Tuning an antibody Fv against the phosphocarrier protein NPr

The target is bacterial NPr: MTKCTLKIVNEKGLHARASAKLVEVVEAFDAQAEVAKDGMSASGDSIMGLLMLAASKGTFIDVETSGPDAEALAEALTALVADKFGEGA

The starting antibody Fv is: VH: EVKLVESGGGLVQPGGSLRLSCATSGFDFEYFYMAWVRQPPGKALEWLAFIRTTLRSYTTDYSASVKGRFTISRDNSQSILYLQMNTLRAEDSATYYCARVNAVYYPMDYWGQGTLVTVSA VL: QVLMTQTPLSLPVSLGDQASISCRSSQSIDVSNPFNSLEWYLQKPGQSPKLLIYKASNRFSGVPDRFSGSGSGTDFTLKISRVEAEDLGVYYCFQNIDGQGTFGGGTKLEIK

In silico complex, binder last:
Amino acid sequence: MTKCTLKIVNEKGLHARASAKLVEVVEAFDAQAEVAKDGMSASGDSIMGLLMLAASKGTFIDVETSGPDAEALAEALTALVADKFGEGA
Amino acid sequence: EVKLVESGGGLVQPGGSLRLSCATSGFDFEYFYMAWVRQPPGKALEWLAFIRTTLRSYTTDYSASVKGRFTISRDNSQSILYLQMNTLRAEDSATYYCARVNAVYYPMDYWGQGTLVTVSA
Amino acid sequence: QVLMTQTPLSLPVSLGDQASISCRSSQSIDVSNPFNSLEWYLQKPGQSPKLLIYKASNRFSGVPDRFSGSGSGTDFTLKISRVEAEDLGVYYCFQNIDGQGTFGGGTKLEIK
């Protein structure tokens, strides 16, 4: 089980396209992710759940990964968020 | 914008040493793997080395062609990647590129402009 | 070490043609494994390489949809549906299994 806290740095935050990219990455690994913000949590494989967190630029999400690929998934999600979900902004 | 700039290339005699630098900006360097790739004039690209992040304890991989002679390293506080090249040979003459490696599926997604190394007696 | 064999070495085309570039690996590459790399790069004349395709078929951000990658096992293909002048240059496939990356020998896309 791996835990990390990620700062949202893209302009649109964890919106539909960013949430979809996050889910895609989670589903590629033999692992699970739980994403939490402000006392709410969502499975890393639920676009709708991630959207309901309302994580905007400058806010933080807490990510907990588990399973055989837990560390690799945590690292991939850290890079994805740090790369602004590939959105340039 | 993501930017990588190599420096430190030049002319060196066989058996000599050089240290290449790759200055980076526009991304949080500490969260990305980094790589060195070279290209001899008119030849194909050759991957040389790979260095991981703090989460992976900065583990490295090297191609057989440079293992034991070249050392990849990184300074996260300055956002600089290095390649220490020792025991240089004529066949090491090439343009040397640094590249950012994304931990999402590990592509070399952004590259520098390259720095030329010429090993000649 | 996994060897990557690209064909053809040179691919002369007219603008607007479809182009197809093949890359064959000396051992099977399971692209569904998130730790295995299979990528295509373009190096335009006088420029550094740029990522086009990762995981055999995923286009990198900003890459036009006329580029498509496909394949599995030992056989991988890059297709360009309608070649444009900015597509000219040398294409490289790349694999990484177990931290040991190798490029193919390159395919030069050039005007007839």
């Amino acid at each position: 089980m791996t835990k990390c806290t990620l700062k949202i740095v893209n302009e649109k935050g964890l919106h539909a396209r960013a949430s979809a990219k996050l889910v895609e990455v989670v589903e590629a690994f033999d692992a699970q992710a739980e994403v939490a913000k402000d006392g709410m949590s969502a499975s890393g494989d639920s676009i709708m759940g991630l959207l309901m967190l309302a994580a905007s630029k400058g806010t933080f999400i807490d990510v907990e990964t588990s399973g055989p690929d837990a560390e690799a998934l945590a690292e991939a999600l850290t890079a994805l968020v740090a790369d602004k979900f590939g959105e340039g902004a | 914008e993501v930017k990588l700039v190599e420096s430190g290339g030049g002319l060196v005699q066989p058996g000599g040493s050089l240290r290449l630098s790759c200055a980076t900006s526009g991304f949080d360097f500490e969260y990305f793997y980094m790589a060195w790739v070279r290209q001899p004039p008119g030849k194909a690209l050759e991957w040389l080395a790979f260095i991981r992040t703090t989460l992976r304890s900065y583990t490295t991989d090297y191609s057989a062609s440079v293992k034991g002679r070249f050392t990849i390293s990184r300074d996260n506080s300055q956002s600089i990647l290095y390649l220490q090249m020792n025991t240089l040979r004529a066949e090491d003459s090439a343009t040397y590129y640094c590249a950012r490696v994304n931990a999402v599926y590990y592509p070399m997604d952004y590259w520098g402009q390259g720095t030329l190394v010429t090993v000649s007696a | 070490q996994v060897l990557m064999t690209q064909t053809p070495l040179s691919l002369p085309v007219s603008l607007g043609d479809q182009a197809s570039i093949s890359c064959r690996s000396s051992q099977s590459i399971d692209v569904s494994n998130p730790f295995n790399s299979l990528e295509w790069y373009l190096q335009k004349p006088g420029q550094s390489p740029k990522l086009l395709i990762y995981k055999a078929s995923n286009r990198f951000s900003g890459v036009p949809d006329r580029f498509s990658g496909s394949g599995s096992g030992t056989d991988f293909t890059l297709k360009i549906s309608r070649v444009e002048a900015e597509d000219l240059g040398v294409y490289y496939c790349f694999q990484n299994i177990d931290g040991q990356g190798t490029f193919g020998g390159g395919t030069k896309l050039e005007i007839k």

The site on NPr is mostly helical. Its main stretch runs from E71 to D83, with the acidic E71, E75 and D83 set among A72, A74, A76, T78, A79, L80 and A82. Nearby are a nonpolar patch of V25, A28 and F29, the loop residue D69 and the strand residue T2.

Every structure and every shift in binding described here is computed, and none has been checked by experiment. Binder residues are marked VH or VL and numbered sequentially along each chain. Each round mutates the running best, initially the starting design.

Round 1. Is VH R100F + VH Y105R + VL P34G + VL S61R an upgrade? VH R100 forms a salt bridge with target D83, VH Y105 rests on target A28, VL P34 lies against target A28 and F29, and VL S61 grazes target G86.

Prediction: No, a large downgrade. The variant has no reliable pose. Losing a salt bridge and nonpolar contacts together could explain that, but no single mutation can be blamed.

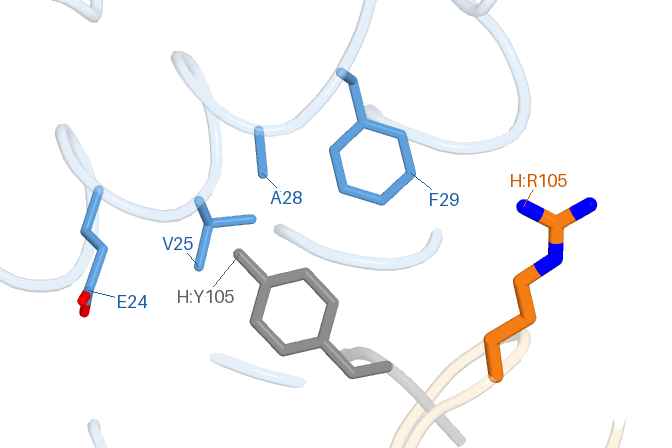
VH Y105R overlaid on the earlier pose, with the old side chain gray, the new one orange and target E24, V25, A28 and F29 blue. The close-ups each come from a single predicted structure, whose polar contacts are dashed; the text follows the consensus of the predictions, so the two can differ.

Round 2. VH A103, in CDR-H3, sits against target E75. Is there any binding benefit from VH A103Y?

Prediction: None, it's a liability. The tyrosine reaches target A76, A79 and L80, but the pose shifts. Contacts form elsewhere with target T78 and F29, while VH Y31, F32 and Y33 lose their packing against target T78, A82 and E75, respectively. The ring seems too bulky to fit without unsettling CDR-H1.

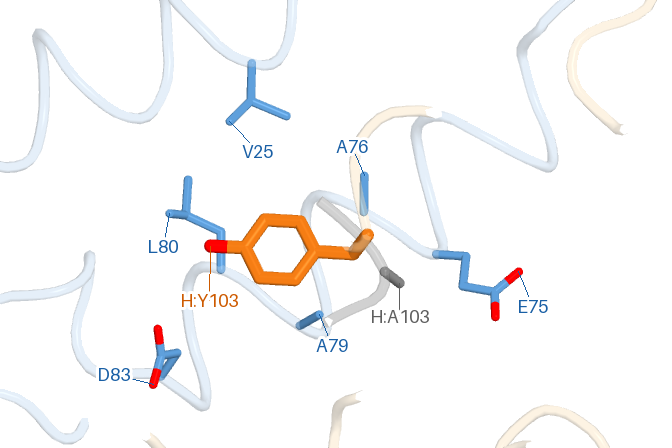
VH A103Y among target V25, E75, A76, A79, L80 and D83.

Round 3. Does VH Y33N + VH L55H + VH R56Y + VH V104M improve affinity? The first three positions surround target E75, with a hydrogen bond from VH Y33 and a salt bridge from VH R56. VH V104 touches target A76 and L80.

Prediction: No, computed affinity drops sharply. No dependable pose emerges, so the cause is uncertain, though replacing several partners of one glutamate at once may be too disruptive.

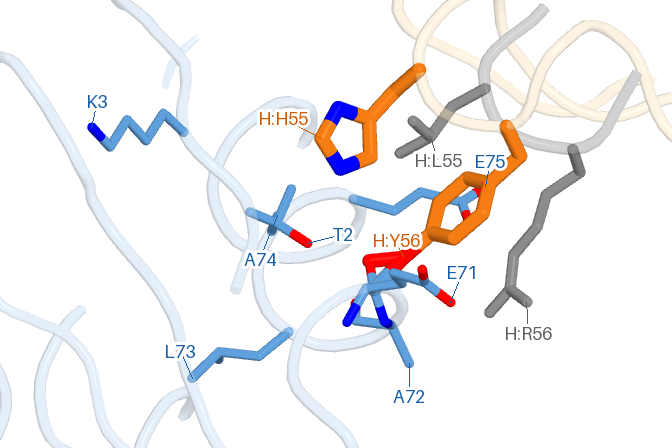
VH R56Y + VH L55H near target T2, E71, A72, A74 and E75.

Round 4. VH Y31, in CDR-H1, leans on target T78, while VL D98, in CDR-L3, has no lasting contact with NPr. Would you expect VH Y31A + VL D98N to loosen the binder's hold?

Prediction: No, the modelled hold tightens greatly, and both mutations enter the running best. The alanine only brushes target T78, A79 and A82, and VH L55 gains contact with target T2. Shedding a bulky ring may ease the fit, and removing a negative charge may suit this acidic site, but the two effects cannot be separated.

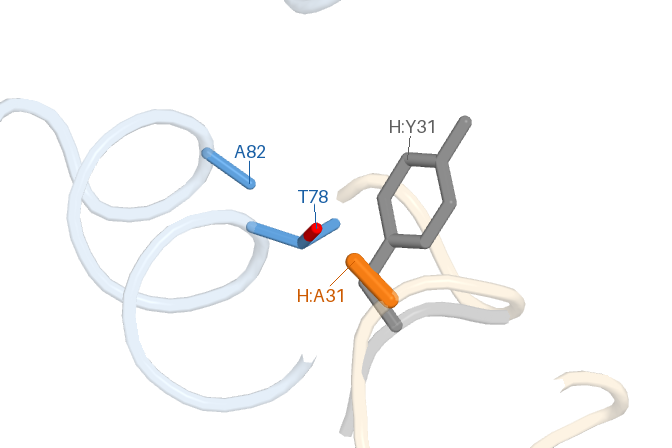
VH Y31A beside target T78 and A82.

Round 5. VH T53, in CDR-H2, hydrogen-bonds to target E75. True or false: VH T53S makes a weaker binder.

Prediction: True, it is expected to be much weaker. Serine keeps the hydrogen bond, although VH L55 loses target T2. Threonine's extra methyl group may help position the hydroxyl and the surrounding loop, but the contacts alone hardly explain so large a loss.

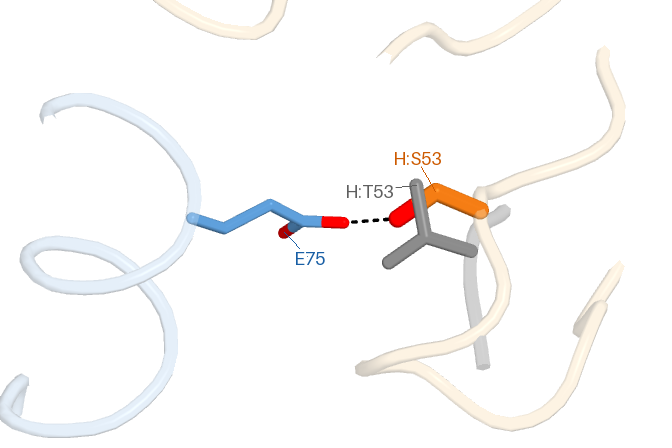
VH T53S next to target E75.

Round 6. Is VH N102S + VH V104I + VH Y105N + VH Y106K an upgrade to CDR-H3? VH V104 presses on target A76 and L80, and VH Y105 on target A28. VH N102 skims target A79 and D83, as VH Y106 does target F29 and A72.

Prediction: No, a steep downgrade. The isoleucine keeps valine's partners and adds target A79, but the other three new residues make no stable contact. VH F32 also loses target A82, and VH L55 loses target T2. Thinner coverage probably outweighs any relief from VH D109 moving away from the like-charged target D83.

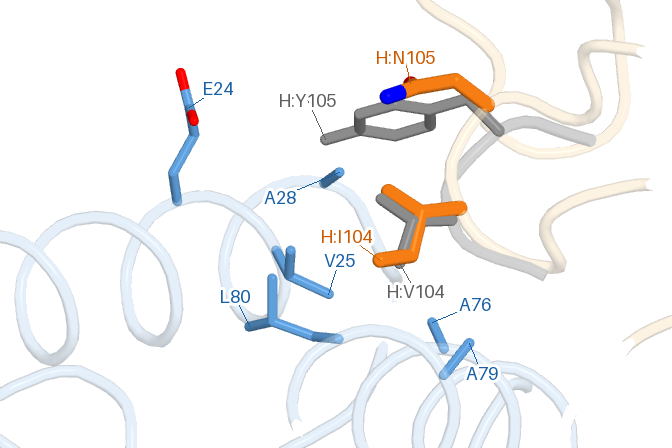
VH V104I + VH Y105N with target V25, A28, A76, A79 and L80.

Round 7. VH F32 covers target A79 and A82, and VL P34 meets target A28 and F29. Any binding benefit from VH F32M + VL P34V?

Prediction: None, it's a serious liability, and the pose is uncertain. Both mutations replace a rigid ring at a nonpolar contact, so either could spoil the fit.

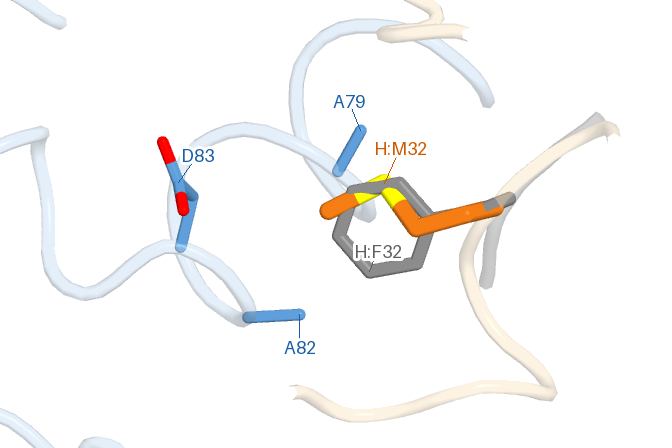
VH F32M beside target A79, A82 and D83.

Round 8. Does affinity improve with VH Y33N + VH L55R + VH V104S + VH Y106M? VH Y33 hydrogen-bonds to target E75, and VH L55 nestles against target T2, E71, A74 and E75. VH V104 contacts target A76 and L80, while VH Y106 just reaches target F29 and A72.

Prediction: No, expected affinity falls a long way, with no trustworthy pose to inspect. Putting a polar serine against alanine and leucine is one plausible cost among several.

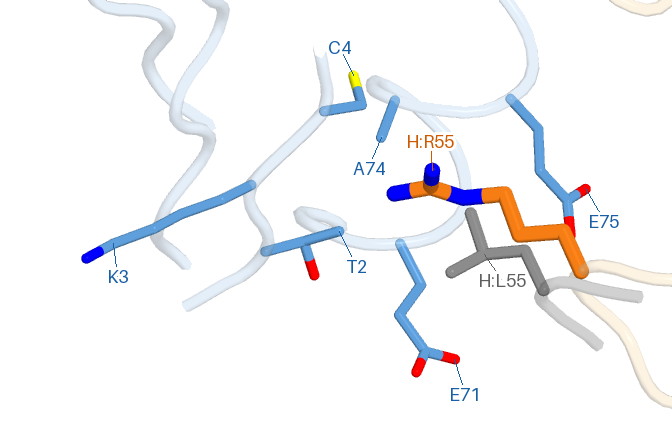
VH L55R near target T2, E71, A74 and E75.

Round 9. VH Y33 and VH R56 engage target E75 through a hydrogen bond and a salt bridge. Would you expect VH Y33A + VH R56E to loosen the hold?

Prediction: No, the computed hold is about the same, and the running best stays. Both interactions go, as does the contact of VH L55 with target T2, and the new glutamate sits near the negative charges of target E71 and E75. However, it packs along target E71, A72 and E75 and hydrogen-bonds to the backbone of target A72. VH A31 and F32 also settle onto target T78 and D83, and VH T53 adds a backbone hydrogen bond with target E75. These gains may offset the losses.

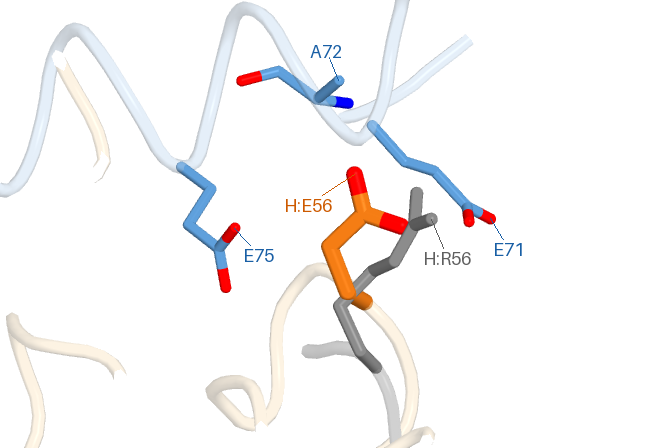
VH R56E beside target E71, A72 and E75.

Round 10. VH L55 touches target T2, E71, A74 and E75, and VL P34 touches target A28 and F29. True or false: VH L55F + VL P34V weakens binding.

Prediction: True, modelled binding is far weaker, and no convincing pose appears. VL P34V is shared with round 7, which casts suspicion on losing the proline without proving it responsible.

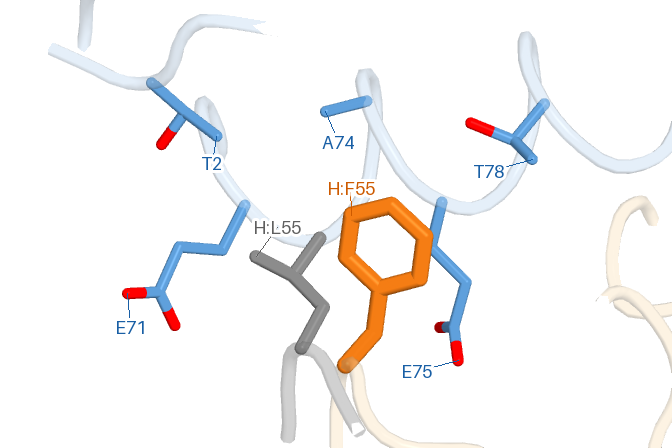
VH L55F among target T2, E71, A74, E75 and T78.

Round 11. Is VH A31V + VH Y33G + VL P34W + VL F35Y an upgrade? VH A31 lightly touches target T78, A79 and A82, and VH Y33 bonds to target E75. In CDR-L1, VL P34 rests on target A28 and F29, and VL F35 on target F29, D69 and A72.

Prediction: No, a major downgrade. The pose cannot be assigned with confidence. Larger CDR-L1 residues might crowd target F29, and glycine might slacken CDR-H1.

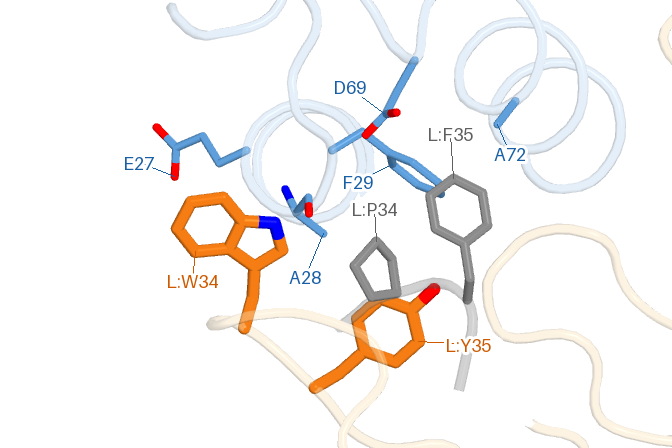
VL F35Y + VL P34W overlaid on the earlier pose, near target A28, F29, D69 and A72.

Round 12. VH L55 lies between target T2 and the helical target residues E71, A74 and E75. Is there any binding benefit from VH L55I?

Prediction: Yes, a predicted benefit, and the mutation joins the running best. Isoleucine keeps the helix contacts and gives up target T2. Branching closer to the backbone may steady the loop or fit the helix better, though no new contact accounts for the gain.

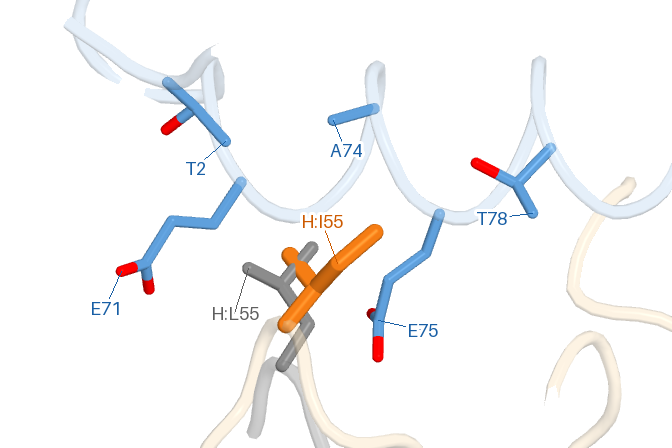
VH L55I among target T2, E71, A74, E75 and T78.

Round 13. VH Y33 packs against and hydrogen-bonds to target E75, VH Y105 touches target A28, and VL V31 and L38 make no persistent contact. Does VH Y33W + VH Y105N + VL V31L + VL L38F improve affinity?

Prediction: Yes, computed affinity improves, and all four are carried forward. Tryptophan, a broader ring with its own hydrogen-bond donor, preserves both interactions with target E75. The other three new residues have no steady hold on NPr. Meanwhile VH T53 packs against target E75, VH N102 hydrogen-bonds to target D83, and VH V104 reaches target V25. The set seems to seat the loops better, though no member can take sole credit.

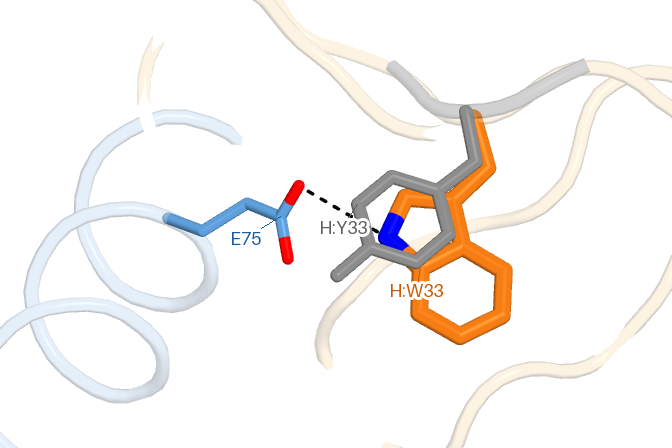
VH Y33W next to target E75.

Round 14. VH I55 contacts target E71, A74 and E75. Would you expect VH I55Y to loosen the hold?

Prediction: No, the modelled hold is essentially unchanged, and isoleucine stays. Tyrosine trades target E71 for T2, C4 and T78, hydrogen-bonding to the last. There is apparently room for a ring, but the cost of burying a hydroxyl may cancel the extra contact.

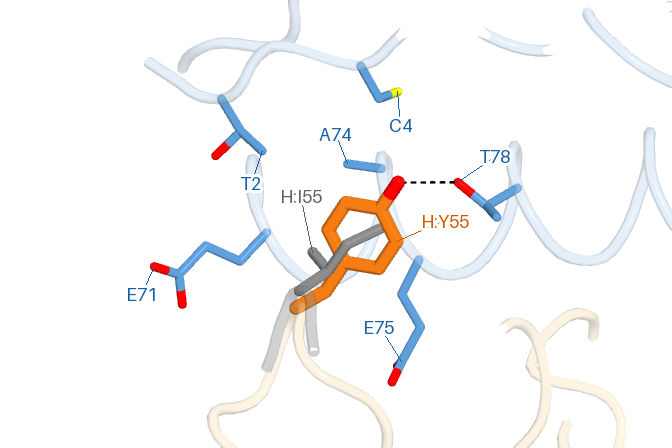
VH I55Y among target T2, C4, E71, A74, E75 and T78.

Round 15. VH A31 now rests on target T78, VH W33 and T53 both hydrogen-bond to target E75, and VL I29 has no stable contact. True or false: VH A31D + VH W33K + VH T53G + VL I29L makes a weaker binder.

Prediction: True, it is expected to be far weaker, and its pose is unresolved. Losing the threonine is a likely contributor given round 5, and adding aspartate near an acidic surface may also hurt.

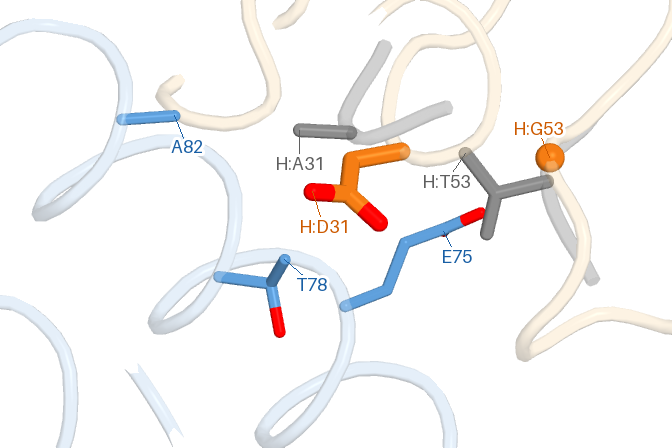
VH A31D + VH T53G overlaid on the earlier pose, near target E75, T78 and A82.

The overall best is the round 13 design, predicted to bind far better than the start. It carries VH Y31A + VH Y33W + VH L55I + VH Y105N + VL V31L + VL L38F + VL D98N.

Its sequence is: VH: EVKLVESGGGLVQPGGSLRLSCATSGFDFEAFWMAWVRQPPGKALEWLAFIRTTIRSYTTDYSASVKGRFTISRDNSQSILYLQMNTLRAEDSATYYCARVNAVNYPMDYWGQGTLVTVSA VL: QVLMTQTPLSLPVSLGDQASISCRSSQSIDLSNPFNSFEWYLQKPGQSPKLLIYKASNRFSGVPDRFSGSGSGTDFTLKISRVEAEDLGVYYCFQNINGQGTFGGGTKLEIK

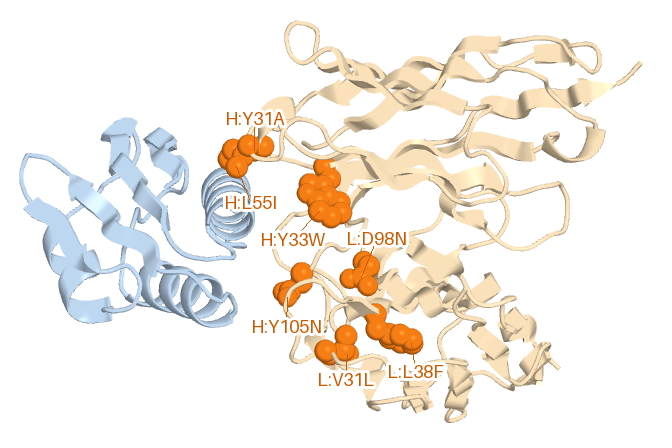
The final complex, with NPr pale blue, the binder pale orange and side chains that differ from the start as orange spheres.

So what does NPr want from a binder? The predictions favor surrounding target E75 with hydrogen-bond donors and close packing: threonine at VH 53, tryptophan at VH 33 and arginine at VH 56. Even serine is a poor substitute for the threonine, whereas VH 33 and 56 tolerate one paired replacement. At VH 55, isoleucine beats leucine, and tyrosine does about as well as isoleucine.

Further along the helix, the favored design has small residues at VH 31 and 103, nonpolar packing from VH F32 and V104, and polar partners for target D83 in VH R100 and N102. VL P34 and F35 cover target F29.

The predictions argue against a bulky ring at VH 103, trimming VH T53 and, more tentatively, replacing VL P34, whose substitutions all fare badly but never come alone. They appear to reward well-seated loops more than extra contacts from any one side chain.